Interviewer: The target is UPF0145 protein HMPREF9473_03149 from Hungatella hathewayi.

Target sequence: MECCLCKKNQSKWISDYPLYFGNSELRVCTDCHRKLEIINERQPNGNIEKEISFFSDLLKNNIITDDNAVRYMTEVLRICNEGGTVFEAQHNIYEQELSEKNSKLRQIVVTSGYNVEGYEIKQYIDIISTEIVLGMGVINGLFAELSNITGTQSTALSKKLKEARKEVVDQLREEAIEIKANAIIGVDIDYTMFGDTMVAVIATGTAVVIDKISQS

Starting binder: NRKKEEKKLYKEFSAAYKEYKKLKAALKKAEENGDDDEKVEKLEKEIRKYMKLMYKIGKKYAKLVQ

Computed backbone of the complex, before any changes:
Amino acid sequence: MECCLCKKNQSKWISDYPLYFGNSELRVCTDCHRKLEIINERQPNGNIEKEISFFSDLLKNNIITDDNAVRYMTEVLRICNEGGTVFEAQHNIYEQELSEKNSKLRQIVVTSGYNVEGYEIKQYIDIISTEIVLGMGVINGLFAELSNITGTQSTALSKKLKEARKEVVDQLREEAIEIKANAIIGVDIDYTMFGDTMVAVIATGTAVVIDKISQS
Amino acid sequence: NRKKEEKKLYKEFSAAYKEYKKLKAALKKAEENGDDDEKVEKLEKEIRKYMKLMYKIGKKYAKLVQ
């Protein structure tokens, strides 16, 4: 494997490591991984000048070329200059990437209807579906909550069902993005029991490409 | 599946990181106020606990995506 930071080749017999949460394709060699661990172990008061200088040189000399690796290591160096750790940089980058992904997901139009007013369908791509299975522990917790709440609506049950519904729709959006759709029409959400112990929440729809209707 | 386990591991990491940040801020304030050594040492012990937890979660993630 080639380290995404120092570009040295490491034998496949030696374990490599992901650079950070959320991008398992960026692999680092044992030496670079160890340098990042030293930074975490020694901050804020320990000597990390050799490790910082090493990574700074890799950035300055354009040895690190992957855009995500550059972004991550730039954040690492910024945080470490402020006395922080690699843990903080990892948290910040993951949250930023998650926010960007969620923004892209929210741009996907989702409707139970078969058209979007003001838009035309340019392409029908495929039928897509996703599911979440709620197991015994979650179901038992919901039933216990219902037993303890008499004469009122259960907020815990409603919250769990709402969260499951949102999650399957977000998974549907993720699938639409993967096949280059920008909308999902005819969306339907079903609940299916598997015996007494599991509930599946299933979302289906048709992934399409829509364009705004041109004004003449 | 793998993507779901990855999200679960990150939630655990983020929760540990948030506790770590709170403790670091409390330590900084205790040192500025000149609080006694026992209070400072207790905060440092708790900080080390969450650092170890974050390392452990990181190892689980590395194994998951290996």

All structures and outcomes here are computed predictions, not measurements.

The first candidate is Y10P+S14N+A62Q. Binder Y10 touches target F21 and Y94 and hydrogen-bonds to E95 and H91's backbone. S14 bonds to target H91, and A62 rests on target P18. Is predicted binding impaired?

Designer: Yes, impaired. P10 still touches F21 and Y94 but loses the hydrogen bonds, while N14 adds one to E95 and Q62 reaches target Y17. Proline may also distort the first helix, though the changes can't be judged separately.

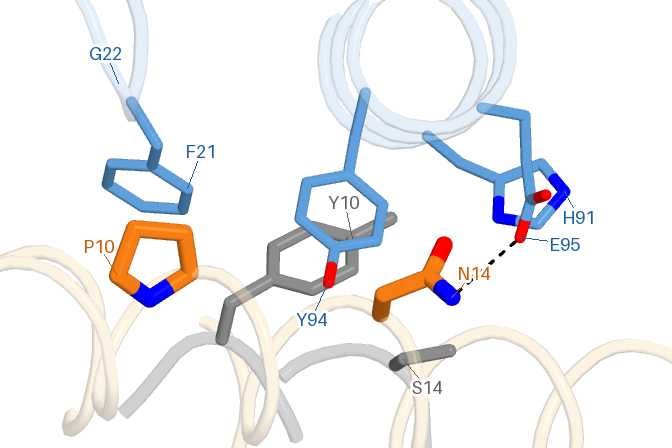
Y10P and S14N near target F21, H91, Y94 and E95, with old side chains gray, new ones orange and target residues blue. In every panel, a dashed line is a polar contact in that particular model; a bond that most other predictions lack is treated as absent in the text.

Interviewer: Binder S14 bonds to target H91, while K42 has no steady contact. True or false: S14D+K42S would boost predicted affinity.

Designer: False; it stays about level, so we keep the starting design. D14 preserves the H91 bond but puts a negative charge near target E95, apparently at little net cost. S42 makes no steady contact either.

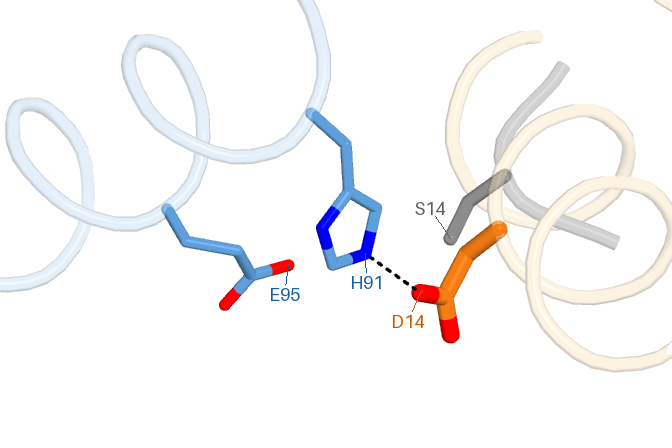
S14D beside target H91 and E95.

Interviewer: In K3R+S14I+V65A, binder K3 has no steady partner, S14 bonds to target H91, and V65 touches target P18 and S24, its backbone bonding to R27. Is this predicted to be favourable?

Designer: No, strongly unfavourable. No reliable pose emerges, so any explanation is tentative. Isoleucine can't make serine's side-chain hydrogen bond, and alanine offers less packing surface than valine.

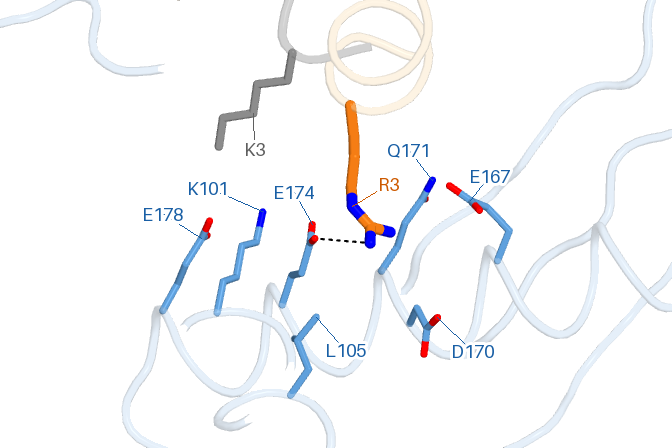
K3R with target K101, E167, D170 and E174.

Interviewer: Binder Y61, on the second helix, lies against target P18 and F21 and bonds to G22's backbone. Good or bad for predicted binding: Y61N?

Designer: Bad. N61 retains only the F21 contact. Asparagine is probably too small to cover this target loop as the tyrosine ring does.

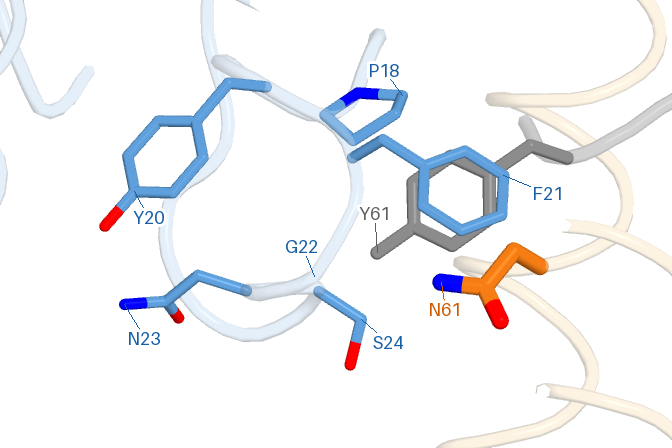
Y61N by target P18, F21 and G22.

Interviewer: Its neighbour, binder A62, rests on target P18. Does A62F leave modelled binding better or worse than the running best?

Designer: Far worse, and the complex can't be placed with confidence. A bulky ring may not fit so close to P18, but that is a guess.

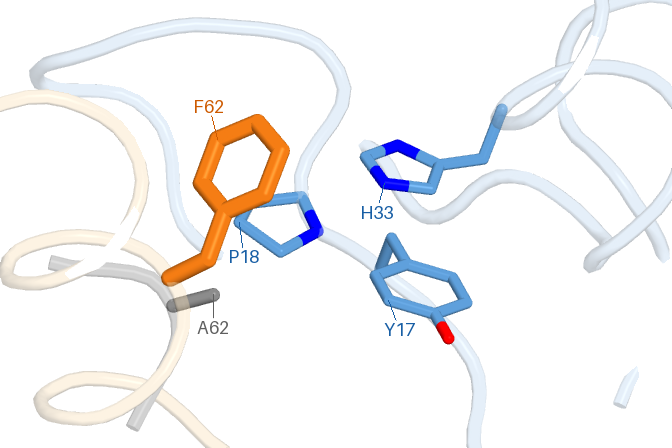
A62F near target Y17, P18 and H33.

Interviewer: Binder G58, also on the second helix, has no steady contact. Is predicted binding impaired by G58R?

Designer: Not at all; it's enhanced, and this becomes the running best. R58 hydrogen-bonds to target Q90 and the backbone of P18 and L19, and lies against F87. Binder F13 loses touch with target Q90 and H91, but arginine seems to more than compensate by bridging a gap between the target's loop and helix. It also suits a helix better than glycine does.

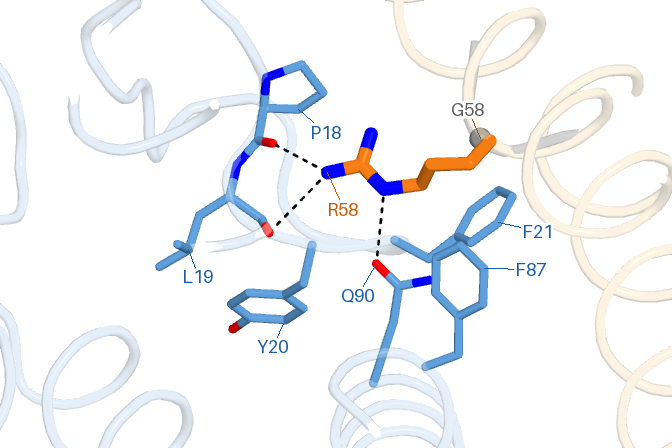
G58R among target P18, L19, F87 and Q90.

Interviewer: With R58 in place, binder Y61 still touches target P18 and F21 and bonds to G22. True or false: Y61V would raise predicted affinity.

Designer: False; it falls sharply. V61 touches only F21, and binder L9 and Y10 lose packing against target F21 and E95 respectively. Being hydrophobic seems insufficient without tyrosine's reach.

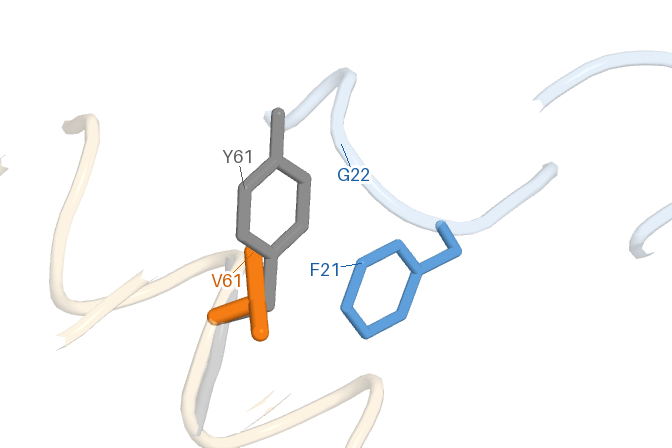
Y61V by target F21 and G22, with the old binder laid onto the new pose.

Interviewer: Could you say whether Y61D, replacing that same tyrosine on the target's loop, is expected to be favourable?

Designer: No, very unfavourable. D61 keeps the F21 contact and the G22 bond but loses P18. Binder V65 also loses target P18 and R27, and a new salt bridge from binder K3 to target E174 doesn't make up the difference. The G22 bond apparently can't substitute for the ring's packing.

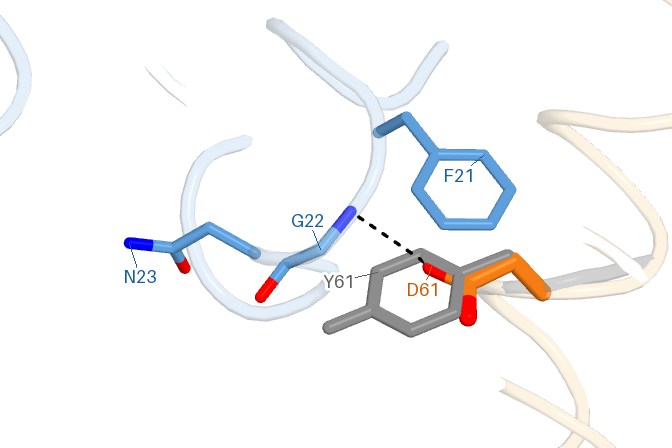
Y61D by target F21, G22 and N23, with the old binder overlaid on the new pose.

Interviewer: Near the binder's end, V65 touches target P18 and S24, with a backbone bond to R27. Good or bad in the predictions: V65F?

Designer: Bad. F65 keeps S24 and R27 but loses P18, while binder L9 and M51 lose target F21 and F87 respectively. The larger side chain may shift how the binder sits.

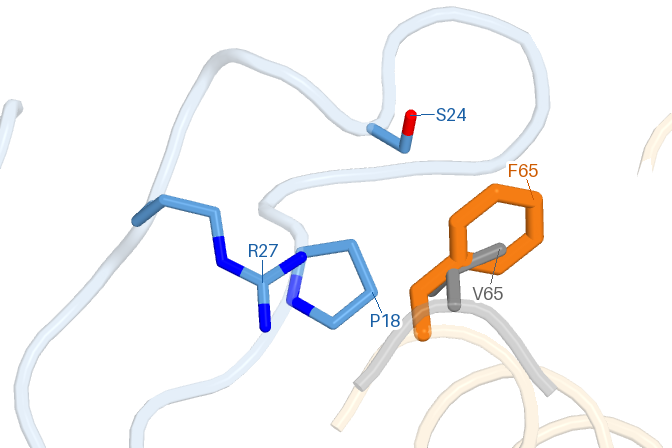
V65F near target P18, S24 and R27.

Interviewer: Binder F13 sits against target F21 and F87, and Y61 against P18 and F21, bonding to G22. Tell me whether F13L+Y61W is predicted to bind better or worse than the running best.

Designer: Much worse. W61 spreads over target P18 and the stretch from Y20 to S24, yet loses the G22 bond. L13 keeps F21 but loses F87, as does binder M51 for F87. Either change could be responsible; broader contact alone doesn't ensure a better fit.

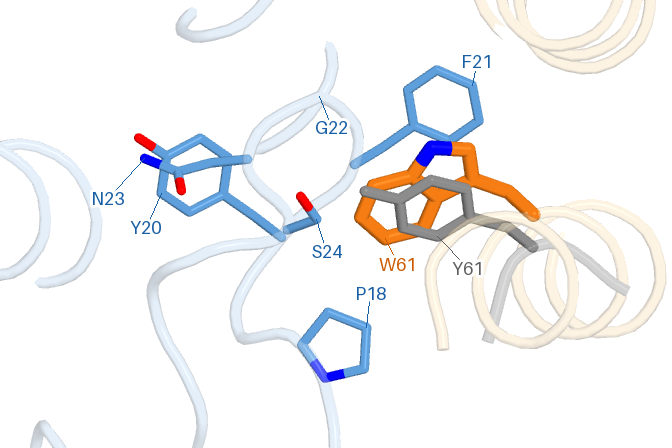
Y61W along target P18 and Y20 through S24.

Interviewer: Binder Y17 touches target E88 and H91, and M51 touches target F87. Does Y17D+M51W impair modelled binding?

Designer: Yes, severely. W51 reaches target N40 and E41 as well as F87, and D17 bonds to H91 but loses E88. Binder V65's bond to target R27 goes too. Swapping a ring for an acid near E88 may be costly, or tryptophan may be too large.

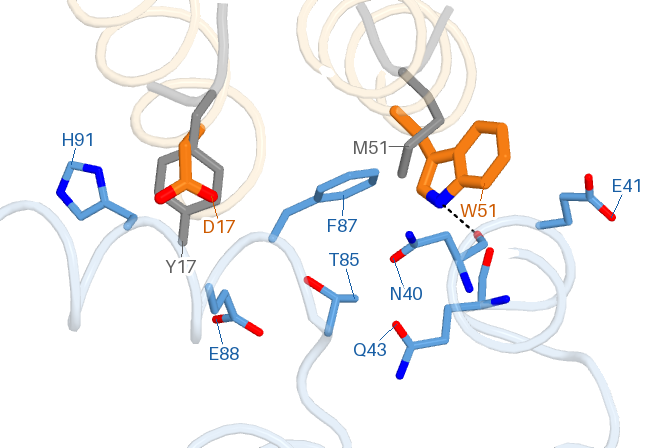
M51W and Y17D with target N40, E41, F87, E88 and H91.

Interviewer: Binder M51 lies on target F87, and A62 on target P18. True or false: M51F+A62N would boost computed affinity.

Designer: True, it goes up, and both changes join R58 in the running best. F51 touches target N40, T85 and F87, while N62 stays on P18. Binder R58 trades its bond to target L19 for contact with target Y20, and Y61 adds a bond to target N23's backbone. The phenyl ring plausibly fills the space beside F87, though its share isn't isolated.

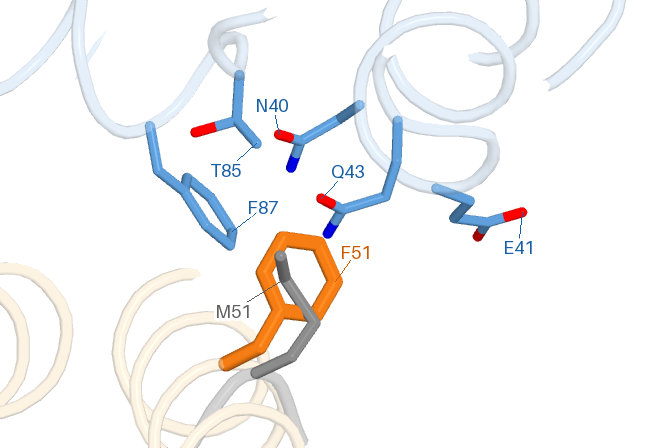
M51F beside target N40, T85 and F87.

Interviewer: Binder E6 only grazes target F21, while Y10 touches F21 and Y94 and bonds to E95. Do the predictions make E6A+Y10S a favourable pair?

Designer: No, unfavourable. A6 has no steady contact, and S10 touches F21 and Y94 but loses the E95 bond. Proline lost that bond too, which suggests tyrosine's reach and hydroxyl matter, although neither replacement comes alone.

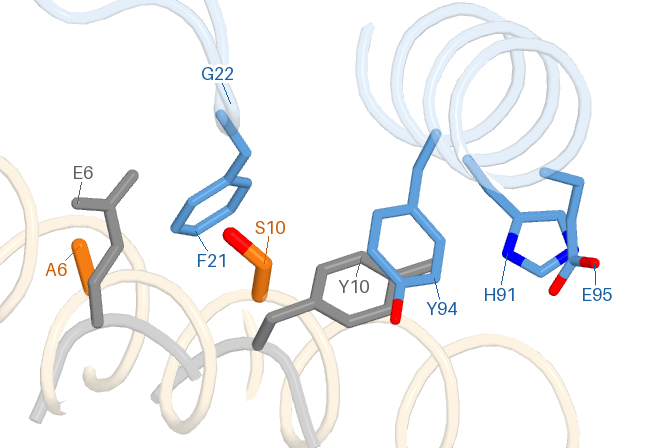
Y10S and E6A near target F21, Y94 and E95.

Interviewer: Binder S14 bonds to target H91, binder Y20 brushes target T85 and E88, and Y55 touches target F87 and bonds to E37. Good or bad for predicted binding: S14D+Y20W+Y55K?

Designer: Good, and all three enter the running best. K55 keeps F87 and exchanges E37 for a salt bridge with target E41. W20 settles against T85 and E88, and binder K21 gains a salt bridge to E88. D14 again bonds to H91 near target E95. Since S14D looked neutral alongside K42S, the gain more likely comes from the added packing and charge pairing around the other changes.

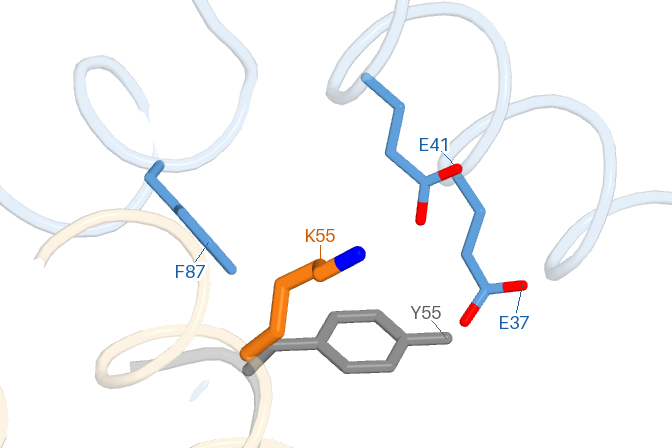
Y55K with target E37, E41 and F87.

Interviewer: Binder V65 touches target P18 and S24 and bonds to R27, while Q66 skims target S15 and R27. Is V65Y+Q66L expected to bind better or worse than the running best?

Designer: Neither; predicted binding is about equal, so the running best stands. Y65 keeps S24 and the backbone bond to R27, and L66 just brushes target D16. Like phenylalanine, tyrosine loses P18, and the contacts don't explain why this candidate escapes a penalty.

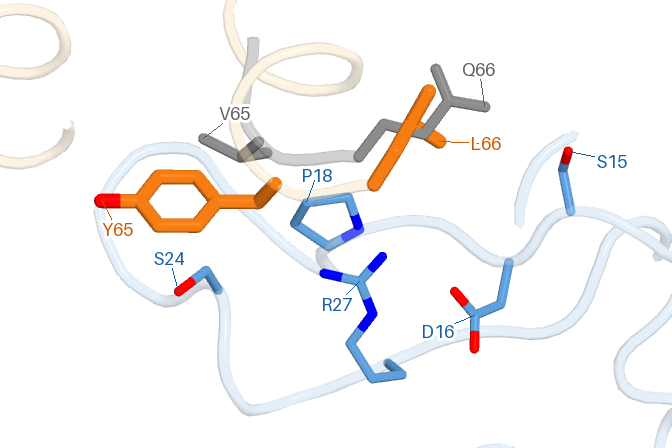
V65Y and Q66L near target S15, D16, P18, S24 and R27.

Interviewer: Which design is best overall?

Designer: It carries S14D+Y20W+M51F+Y55K+G58R+A62N and is predicted to bind far better than the start, with a confidently modelled interface.

Final binder: NRKKEEKKLYKEFDAAYKEWKKLKAALKKAEENGDDDEKVEKLEKEIRKYFKLMKKIRKKYNKLVQ

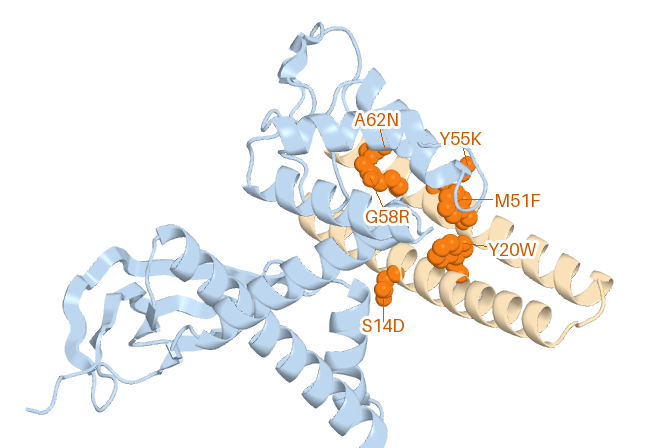
The whole final complex, with the target pale blue, the binder pale orange and side chains that differ from the start as orange spheres.

Interviewer: What does this target want from a binder?

Designer: The predictions favour covering both the target's loop from P18 to S24 and its helical face around F87 and H91. At the loop, the clearest preference is tyrosine at binder position 61, combining ring packing with backbone hydrogen bonds. Arginine at 58 links that loop to target Q90, and valine at 65 keeps contact with P18.

With less certainty, because the changes come in groups, they favour binder Y10 and F13 against target F21, F51 beside F87, and binder Y17 and W20 against E88. Lysines at binder positions 55 and 21 pair with target E41 and E88, and serine or aspartate at 14 can bond to H91.

They argue against small side chains at 61, phenylalanine at 62 or 65 and, more tentatively, giving up the rings at 10, 13 and 17. Extra bulk appears useful only where the target has room for it.